A tryptophan on a β-strand, near a glutamate, a lysine and a serine, marked the site examined on a STAS/SEC14 domain-containing protein from Alteromonadales. The binder was an antibody Fv. All structures and binding effects described here were computed, and none was measured.

Target: MFSIHGEWKIEVCGNVVVQWFSGTWNEEAIIAYVKEFRAKTSPLKGSPWAIVSSFEDWEFGVPAIDKHIEEHCQWFKNNGCSKDCHIYTESAAKEMQLERLIPHTDASYERQVFTNAEDASTWLASHGFLIDGLSINRIANQ

Starting Fv: VH: QVQLVQSGAEVKKPGSSVKVSCKASGGNISYYPMHWVRQAPGQGLEWIGRIYLFFGKINYNQKFKGRATITADKSTSTAYMELSSLRSEDTAVYYCARGMRGRPRTLVYWGQGTLVTVSS VL: QIQLTQSPSSLSASVGDRVTITCSASSSAYSAYWYQQKPGKAPKAWIYYTNKLESGVPSRFSGSGSGTDYTLTISSLQPEDFATYYCQQRLDKPYTFGGGTKVEIK

The two are predicted to dock like this:
Amino acid sequence: MFSIHGEWKIEVCGNVVVQWFSGTWNEEAIIAYVKEFRAKTSPLKGSPWAIVSSFEDWEFGVPAIDKHIEEHCQWFKNNGCSKDCHIYTESAAKEMQLERLIPHTDASYERQVFTNAEDASTWLASHGFLIDGLSINRIANQ
Amino acid sequence: QVQLVQSGAEVKKPGSSVKVSCKASGGNISYYPMHWVRQAPGQGLEWIGRIYLFFGKINYNQKFKGRATITADKSTSTAYMELSSLRSEDTAVYYCARGMRGRPRTLVYWGQGTLVTVSS
Amino acid sequence: QIQLTQSPSSLSASVGDRVTITCSASSSAYSAYWYQQKPGKAPKAWIYYTNKLESGVPSRFSGSGSGTDYTLTISSLQPEDFATYYCQQRLDKPYTFGGGTKVEIK
């Protein structure tokens, strides 16, 4: 059994879940992350809520995490998540891996991809989910 | 642009401790993991551990657990590695190394190294 | 922990030769990272994600492999390629390095 490899932080801001991912992920990491995510988002059930995820420092995950990602995406879609923002750098490889596993859009759930926190915040605001784009960003150094 | 500048060489006696500093410029030390790697004379590279403040993680190679302490001071943008109960086999060049945006686990930026000599 | 064994530990080759360095992991590592180190200097990141060259690395360098077996290849050795090359795995902590391969020019 391997130790956890991969980092995350999850913060719940009203009805918006803000999270950051970093590094190379193994199965132990995705299992632990999902447990923390579901515990922290349990109080949001019963009304629509949104997710903002920074993948800017995500590198990749081993193939074993793919089934866990798919199951988790179905879980939060079925448990009240209506808007799902993904923030990437311009790395096509990162986007392509996650694109394969994450639902795009249906009647009750919409996913959008952004390359900065300000555009993600603006899009969420247009759907009634308010969060400051600076709250999504790490404090940037140039 | 990112530069890592380490403290100067040290000569230590067995049983003592050393604390090596690594000052980062061109970035916020909180947002990138800082790794410590050592190299004994004529030997290969050995990972000691890392600190990743934003995610609240400090990890050590089990070989050094109990003797190595890695810390960071956000206000001065400086990371530290302290090694206690020094032995002659701890004689090595100690490097700090940092990942980059988008690849935080790739050690792209390296300090110049700090020679620590342990002799009686 | 995942152990990395590099082979050979040293080699001597002529300018223009094709050089291959291997890195064997004790269990699947998924990817490998390579560093170049010249005497008296810090290591430089050289190849990441098994086969991607860092900025400024000449195209004569390539990386390949999967699972437990990884290679670094220099298609036509140049005098400036004299160095020690290290592989690293980053799947499981501690993030171990291979023992190094010293490349010497004949």
């Amino acid at each position: 059994m391997f130790s956890i490899h991969g980092e995350w932080k999850i913060e719940v801001c009203g009805n918006v879940v803000v999270q950051w991912f970093s590094g190379t992920w193994n199965e132990e990491a995705i299992i632990a992350y999902v447990k923390e995510f579901r515990a922290k988002t349990s109080p949001l059930k019963g009304s629509p809520w949104a997710i903002v995820s920074s993948f800017e420092d995500w590198e990749f995950g081993v193939p074993a995490i793919d089934k866990h990602i798919e199951e988790h995406c179905q879980w939060f879609k079925n448990n009240g998540c209506s808007k799902d923002c993904h923030i990437y750098t311009e790395s096509a490889a990162k986007e392509m891996q996650l694109e394969r596993l994450i639902p795009h859009t249906d009647a009750s759930y919409e996913r959008q991809v952004f390359t900065n926190a300000e555009d993600a915040s603006t899009w969420l605001a247009s759907h009634g989910f308010l969060i400051d784009g600076l709250s999504i960003n790490r404090i940037a150094n140039q | 642009q990112v530069q890592l500048v380490q403290s100067g060489a040290e000569v230590k006696k067995p049983g003592s401790s050393v604390k090596v500093s690594c000052k980062a410029s061109g970035g916020n030390i909180s947002y990138y993991p800082m790794h410590w790697v050592r190299q004994a004379p004529g030997q290969g590279l050995e990972w000691i551990g890392r600190i990743y403040l934003f995610f609240g993680k400090i990890n050590y190679n089990q070989k050094f657990k109990g003797r190595a302490t890695i810390t960071a001071d956000k206000s001065t943008s400086t990371a530290y590695m302290e090694l206690s109960s020094l032995r002659s086999e701890d004689t090595a060049v100690y490097y700090c190394a940092r990942g980059m945006r988008g690849r935080p686990r790739t050690l792209v930026y390296w300090g110049q190294g700090t020679l620590v000599t342990v002799s009686s | 922990q995942i152990q990395l064994t590099q082979s050979p530990s040293s080699l001597s080759a002529s300018v223009g030769d094709r050089v291959t360095i291997t890195c064997s992991a004790s269990s699947s590592a998924y990817s490998a990272y390579w560093y170049q180190q010249k005497p008296g200097k810090a290591p430089k990141a050289w190849i990441y994600y098994t086969n991607k060259l860092e900025s400024g690395v000449p195209s004569r360098f390539s990386g390949s492999g999967s699972g437990t077996d990884y290679t670094l290849t220099i298609s036509s050795l140049q005098p400036e390629d004299f160095a020690t090359y290290y592989c690293q795995q980053r799947l499981d902590k501690p993030y171990t390095f291979g023992g190094g391969t010293k490349v010497e020019i004949k």

Numbering was sequential along each chain. Binder residues are labelled VH or VL, and unlabelled residues belong to the target. Initially, CDR-H2 covered the strands bearing Glu7, Lys9, Trp20 and Ser22, CDR-H3 met the acidic loop around Asp57, and VL touched the regions around His5 and Phe60.

Binding was evaluated for VL p.Ser31Met, which was predicted to help. The CDR-L1 serine had no stable contact, whereas methionine rested against Phe60, probably because its longer, nonpolar side chain could reach the ring. This design became the current lead.

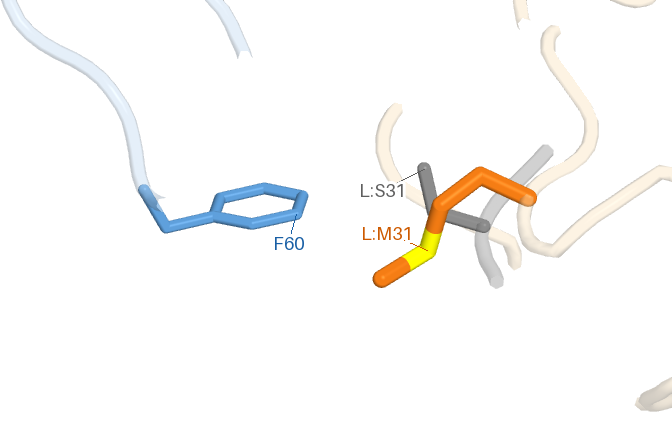
VL p.Ser31Met beside Phe60, with the old side chain gray, the new one orange and target residues blue. Throughout, dashed lines are the polar contacts of just the one model drawn; some don't hold up in repeat predictions, and the text doesn't count them.

For VH p.Tyr52Leu, the predicted consequence for complex formation was a loss. The CDR-H2 tyrosine lay against Glu7 and Ser22 and hydrogen-bonded to the latter. Leucine kept only the Glu7 contact, suggesting that the ring and hydroxyl were needed to engage Ser22. The edit was dropped.

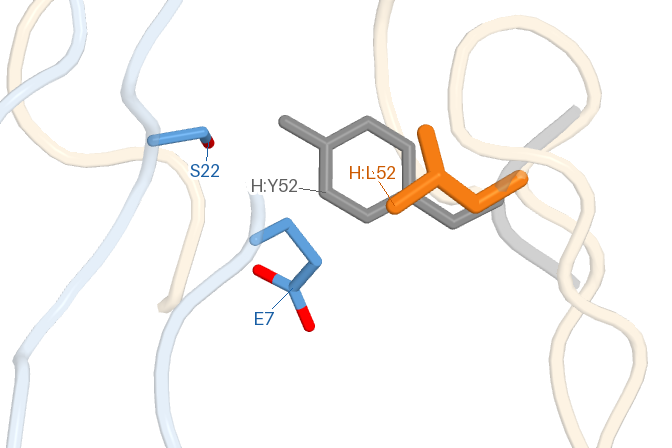
VH p.Tyr52Leu with Glu7 and Ser22.

What VH p.Tyr31Phe did was leave predicted binding about as it was. The CDR-H1 tyrosine contacted Asn141 in the current lead, while phenylalanine only grazed Asp57, Arg138 and Asn141. The hydroxyl appeared to contribute little, and the lead stood.

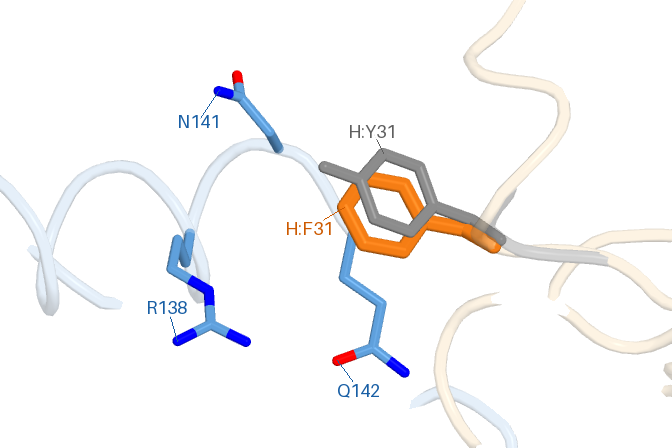
VH p.Tyr31Phe with Arg138, Asn141 and Gln142.

On evaluation, VH p.Phe54Tyr hurt predicted binding severely and was discarded. The CDR-H2 phenylalanine nestled against Lys9 and Trp20, with a backbone hydrogen bond to Lys9. The tyrosine design could not be placed reliably on the target, so a poor fit for the added hydroxyl remained an inference.

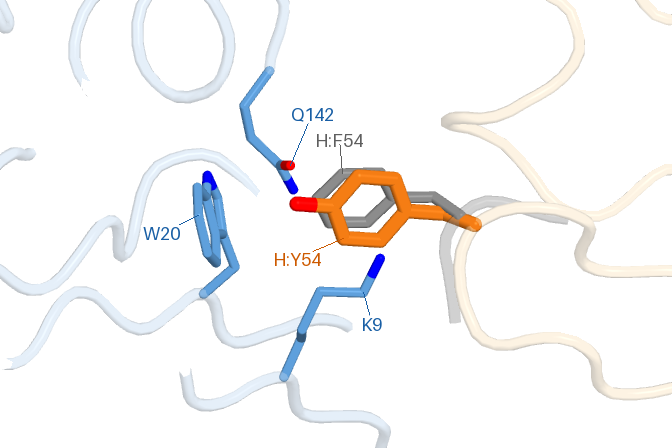
VH p.Phe54Tyr superimposed on the earlier pose, with Lys9, Trp20 and Gln142.

VH p.Phe55Asn brought a large loss in modelled complex formation and was rejected. This neighboring phenylalanine spanned Glu7, Trp8, Lys9, Trp20 and Ser22. Asparagine yielded no dependable pose, plausibly because a small amide could not replace a broad ring across the strands.

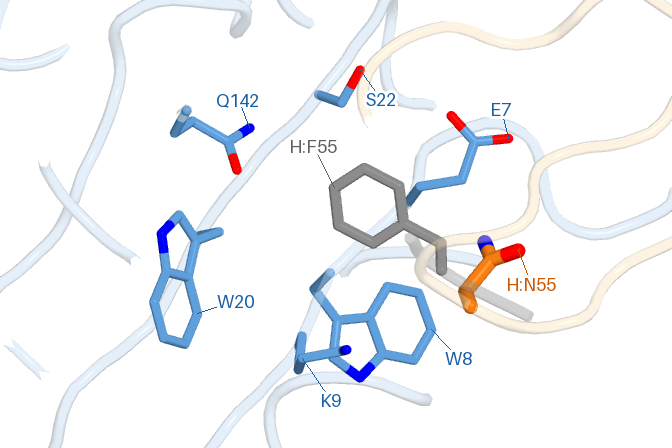
VH p.Phe55Asn superimposed on the earlier pose, with Glu7, Trp8, Lys9, Trp20 and Ser22.

The effect of VH p.Gly102Asp was to reduce predicted binding. The CDR-H3 glycine made a backbone hydrogen bond to Asp57. Aspartate bonded instead to Thr89 and Ser91, and VH contacts near the target's C-terminus shifted. A carboxylate may have been unwelcome beside the acidic loop, and glycine was retained.

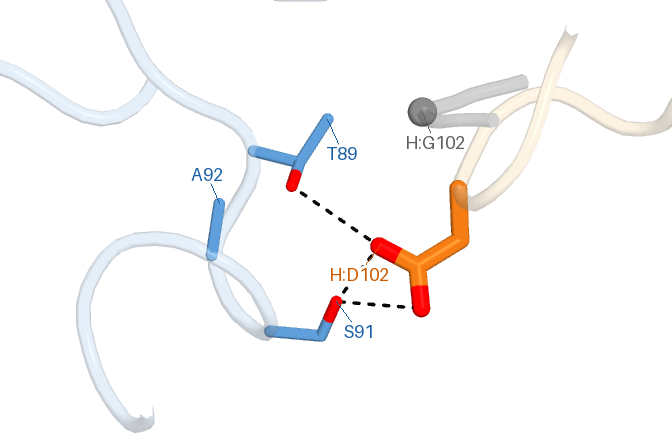
VH p.Gly102Asp with Thr89, Ser91 and Ala92, the earlier binder superimposed on the new pose.

Binding was computed for VH p.Phe54Leu, which hurt it greatly. No trustworthy pose replaced the phenylalanine's packing against Lys9 and Trp20, suggesting that hydrophobicity alone was insufficient. The current lead was unchanged.

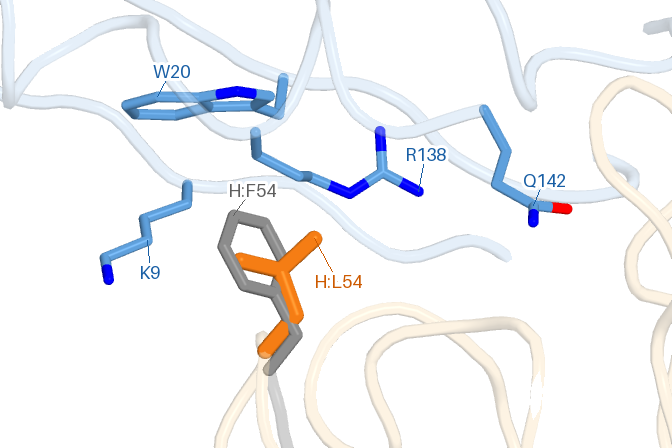
VH p.Phe54Leu with Lys9, Trp20, Arg138 and Gln142.

The consequence of VH p.Tyr52Arg was a large predicted loss of binding. Although arginine could in principle pair with Glu7, the tyrosine's contacts with Glu7 and Ser22 gave way to an uncertain pose. Fit seemed to matter more than complementary charge, and tyrosine stayed.

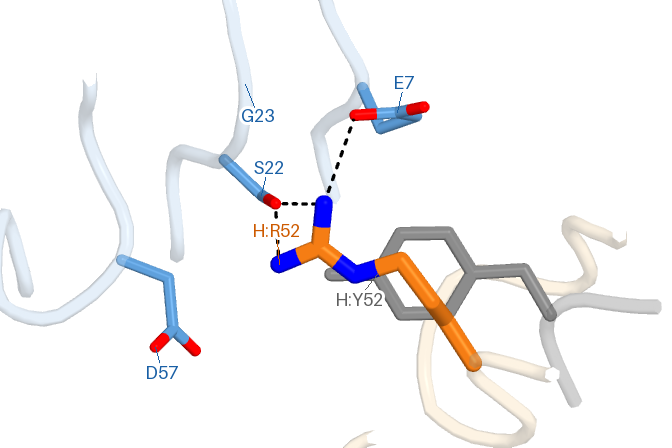
VH p.Tyr52Arg with Glu7, Ser22, Gly23 and Asp57.

What VH p.Tyr52Lys did was sharply reduce expected binding. The design had no reliable pose and was set aside. A flexible chain ending in an amine presumably could not reproduce the ring's packing or its hydrogen bond to Ser22.

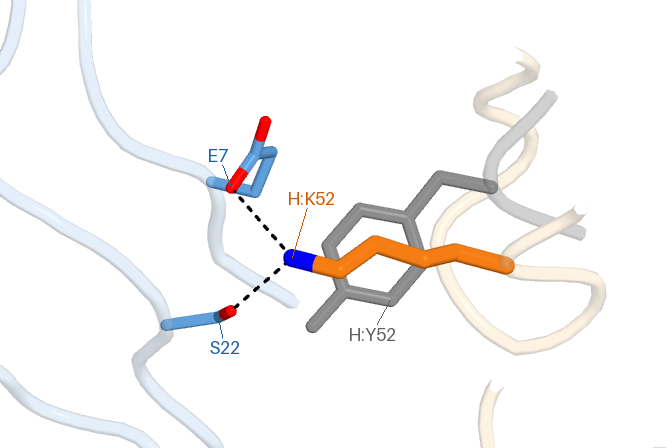
VH p.Tyr52Lys with Glu7 and Ser22.

Binding was evaluated for VH p.Phe54Ile, which was predicted to hurt severely and was not kept. The complex could not be modelled with confidence. A β-branched side chain was probably a poor substitute for the flat ring against Lys9 and Trp20.

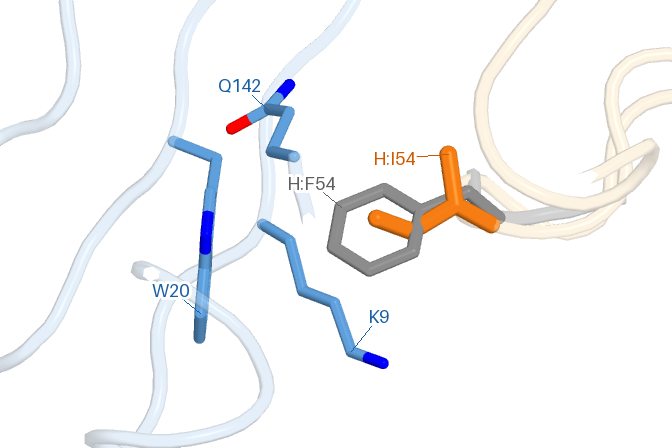
VH p.Phe54Ile with Lys9, Trp20 and Gln142.

For VH p.Phe54Gln, the result was a large loss in predicted complex formation, again without a credible pose. Aliphatic, polar and hydroxylated aromatic replacements had all fared badly, implying that the Lys9 and Trp20 surface favored phenylalanine's particular shape and nonpolar character. The current lead stood.

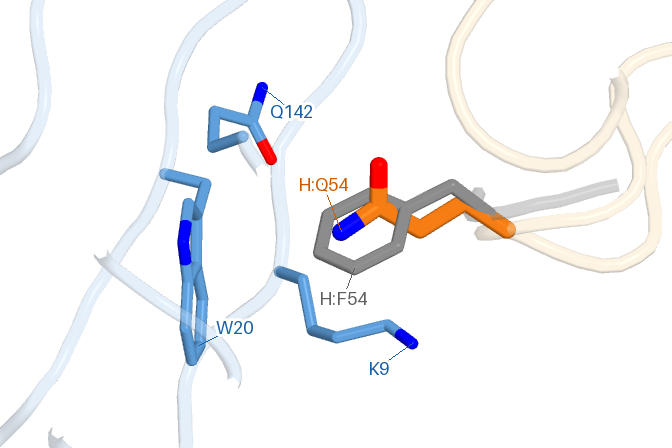
VH p.Phe54Gln superimposed on the earlier pose, with Lys9, Trp20 and Gln142.

VL p.Tyr95Phe essentially left predicted binding as it was. The CDR-L3 tyrosine only brushed His5, and phenylalanine made no persistent contact, so there was apparently little to lose in this design. The edit was not carried forward.

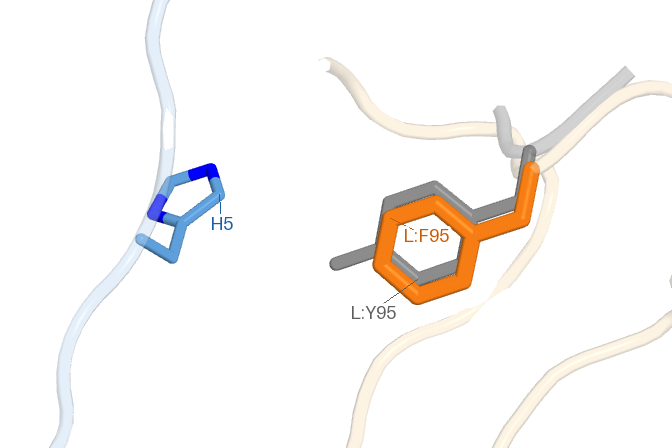
VL p.Tyr95Phe with His5.

Binding was modelled for VL p.Lys93Tyr, which helped it. The CDR-L3 lysine had only skimmed Ile4 and His5 in the current lead, whereas tyrosine settled against His5, plausibly offering the imidazole a broader surface. VH Arg101 also gained packing against Glu56 and a salt bridge with Asp57. This design became the current lead.

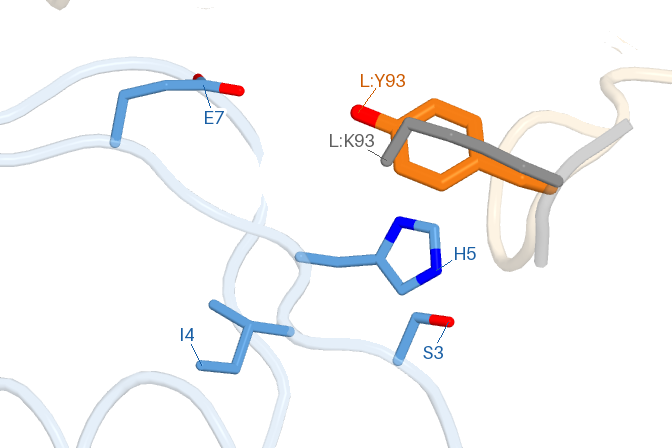
VL p.Lys93Tyr with Ser3, Ile4, His5 and Glu7.

Repeated on this lead, VH p.Tyr31Phe made no appreciable difference to predicted complex formation. Tyrosine now lay against Gln142, and phenylalanine against Asn141. Such shifting partners suggested a loosely held edge of the interface, and tyrosine was kept.

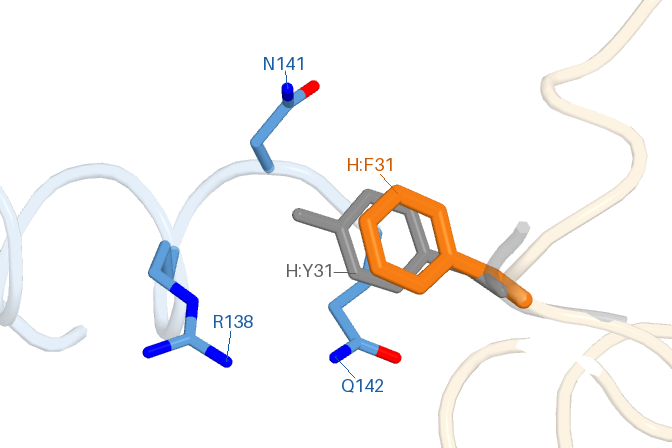
VH p.Tyr31Phe with Arg138, Asn141 and Gln142.

What VH p.Arg101Val did was reduce predicted binding. The CDR-H3 arginine formed salt bridges with Glu56 and Asp57, whereas valine contacted Thr89. New contacts from VH Tyr31 and VH Tyr52 to Arg138 apparently failed to offset the lost charge pairing, and the edit was dropped.

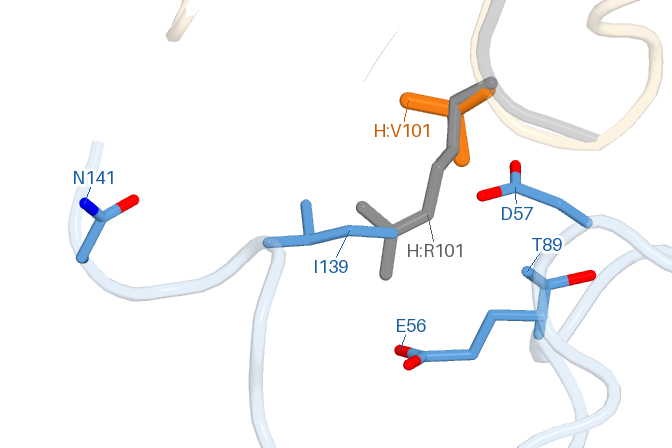
VH p.Arg101Val with Glu56, Asp57, Thr89, Ile139 and Asn141.

Binding was evaluated for VH p.Arg105Asn, which was predicted to help greatly. This CDR-H3 arginine had a salt bridge with Glu7, packing against Gly23, Thr24 and Glu59, and hydrogen bonds to Thr24 and Glu59. Asparagine scarcely reached Gly23 and Glu59, so its own contacts did not explain the gain. Elsewhere, VH Lys57 acquired a salt bridge with Glu7, and VL Arg90 gained a backbone hydrogen bond to His5 as VL Asp92 lost its bond to that residue. Removing a bulky side chain may have let the surrounding loops settle more favorably. This design became the current lead.

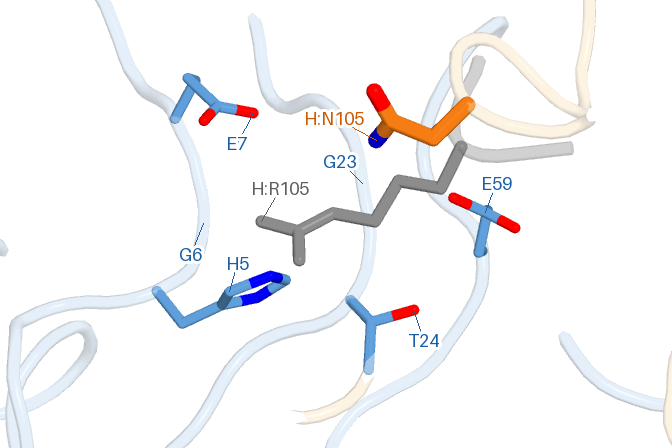
VH p.Arg105Asn with His5, Gly6, Glu7, Gly23, Thr24 and Glu59.

VL p.Tyr49Gln had no clear consequence for predicted complex formation. The CDR-L2 tyrosine hydrogen-bonded to Glu59 and lay against Glu59 and Phe60, while glutamine bonded to the Glu59 backbone. New interactions with Glu59, a salt bridge from VL Arg90 and a backbone hydrogen bond from VH Asn105, may have compensated for the lost packing. The edit was not adopted.

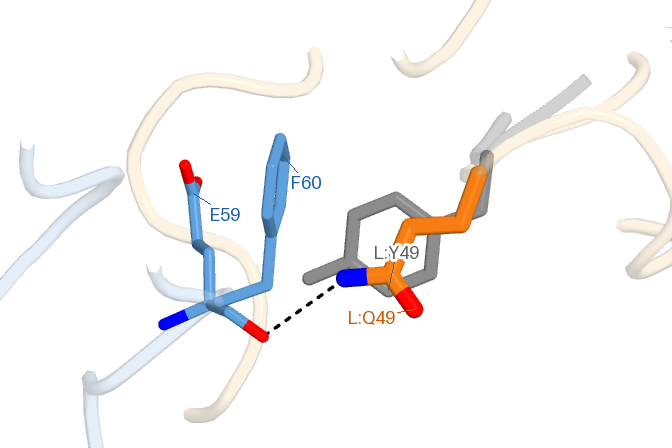
VL p.Tyr49Gln with Glu59 and Phe60.

The best design overall combined VL p.Ser31Met, VL p.Lys93Tyr and VH p.Arg105Asn. It ranked far above the starting Fv in predicted binding, and its interface was modelled with confidence.

Final Fv: VH: QVQLVQSGAEVKKPGSSVKVSCKASGGNISYYPMHWVRQAPGQGLEWIGRIYLFFGKINYNQKFKGRATITADKSTSTAYMELSSLRSEDTAVYYCARGMRGRPNTLVYWGQGTLVTVSS VL: QIQLTQSPSSLSASVGDRVTITCSASSSAYMAYWYQQKPGKAPKAWIYYTNKLESGVPSRFSGSGSGTDYTLTISSLQPEDFATYYCQQRLDYPYTFGGGTKVEIK

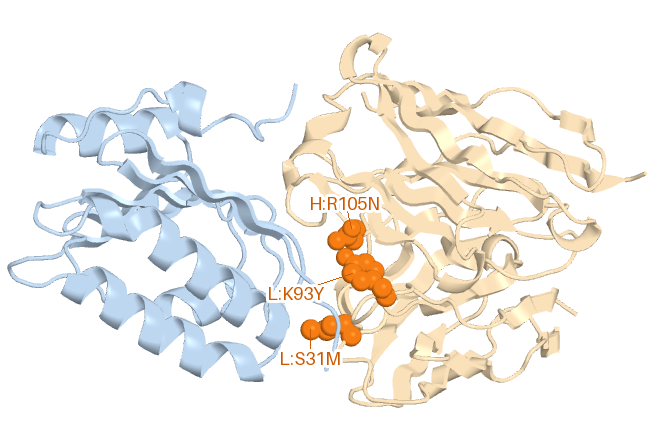
The whole final complex, with the target pale blue, the binder pale orange and side chains differing from the start as orange spheres.

Taken together, the predictions favored an aromatic CDR-H2 over the target's strands: VH Tyr52 against Glu7 and Ser22, and VH Phe54 and VH Phe55 against Lys9 and Trp20. Every replacement tried there was unfavorable, even the addition of a hydroxyl to VH Phe54. Beside these rings, VH Arg50 and VH Lys57 paired with Glu7, although neither was varied. At the acidic loop, the models preferred a long, positive side chain at VH 101 for Glu56 and Asp57, followed by glycine at VH 102; valine and aspartate, respectively, were choices to avoid. Positive charge was not preferred everywhere, since the smaller, neutral asparagine at VH 105 far outranked a well-connected arginine.

In VL, the predictions favored side chains able to pack against the target's rings, namely methionine at VL 31 for Phe60 and tyrosine at VL 93 for His5. VH 31, VL 49 and VL 95 tolerated the replacements tried, although VL Tyr95 was tested before it formed the hydrogen bond to His5 seen in the final model.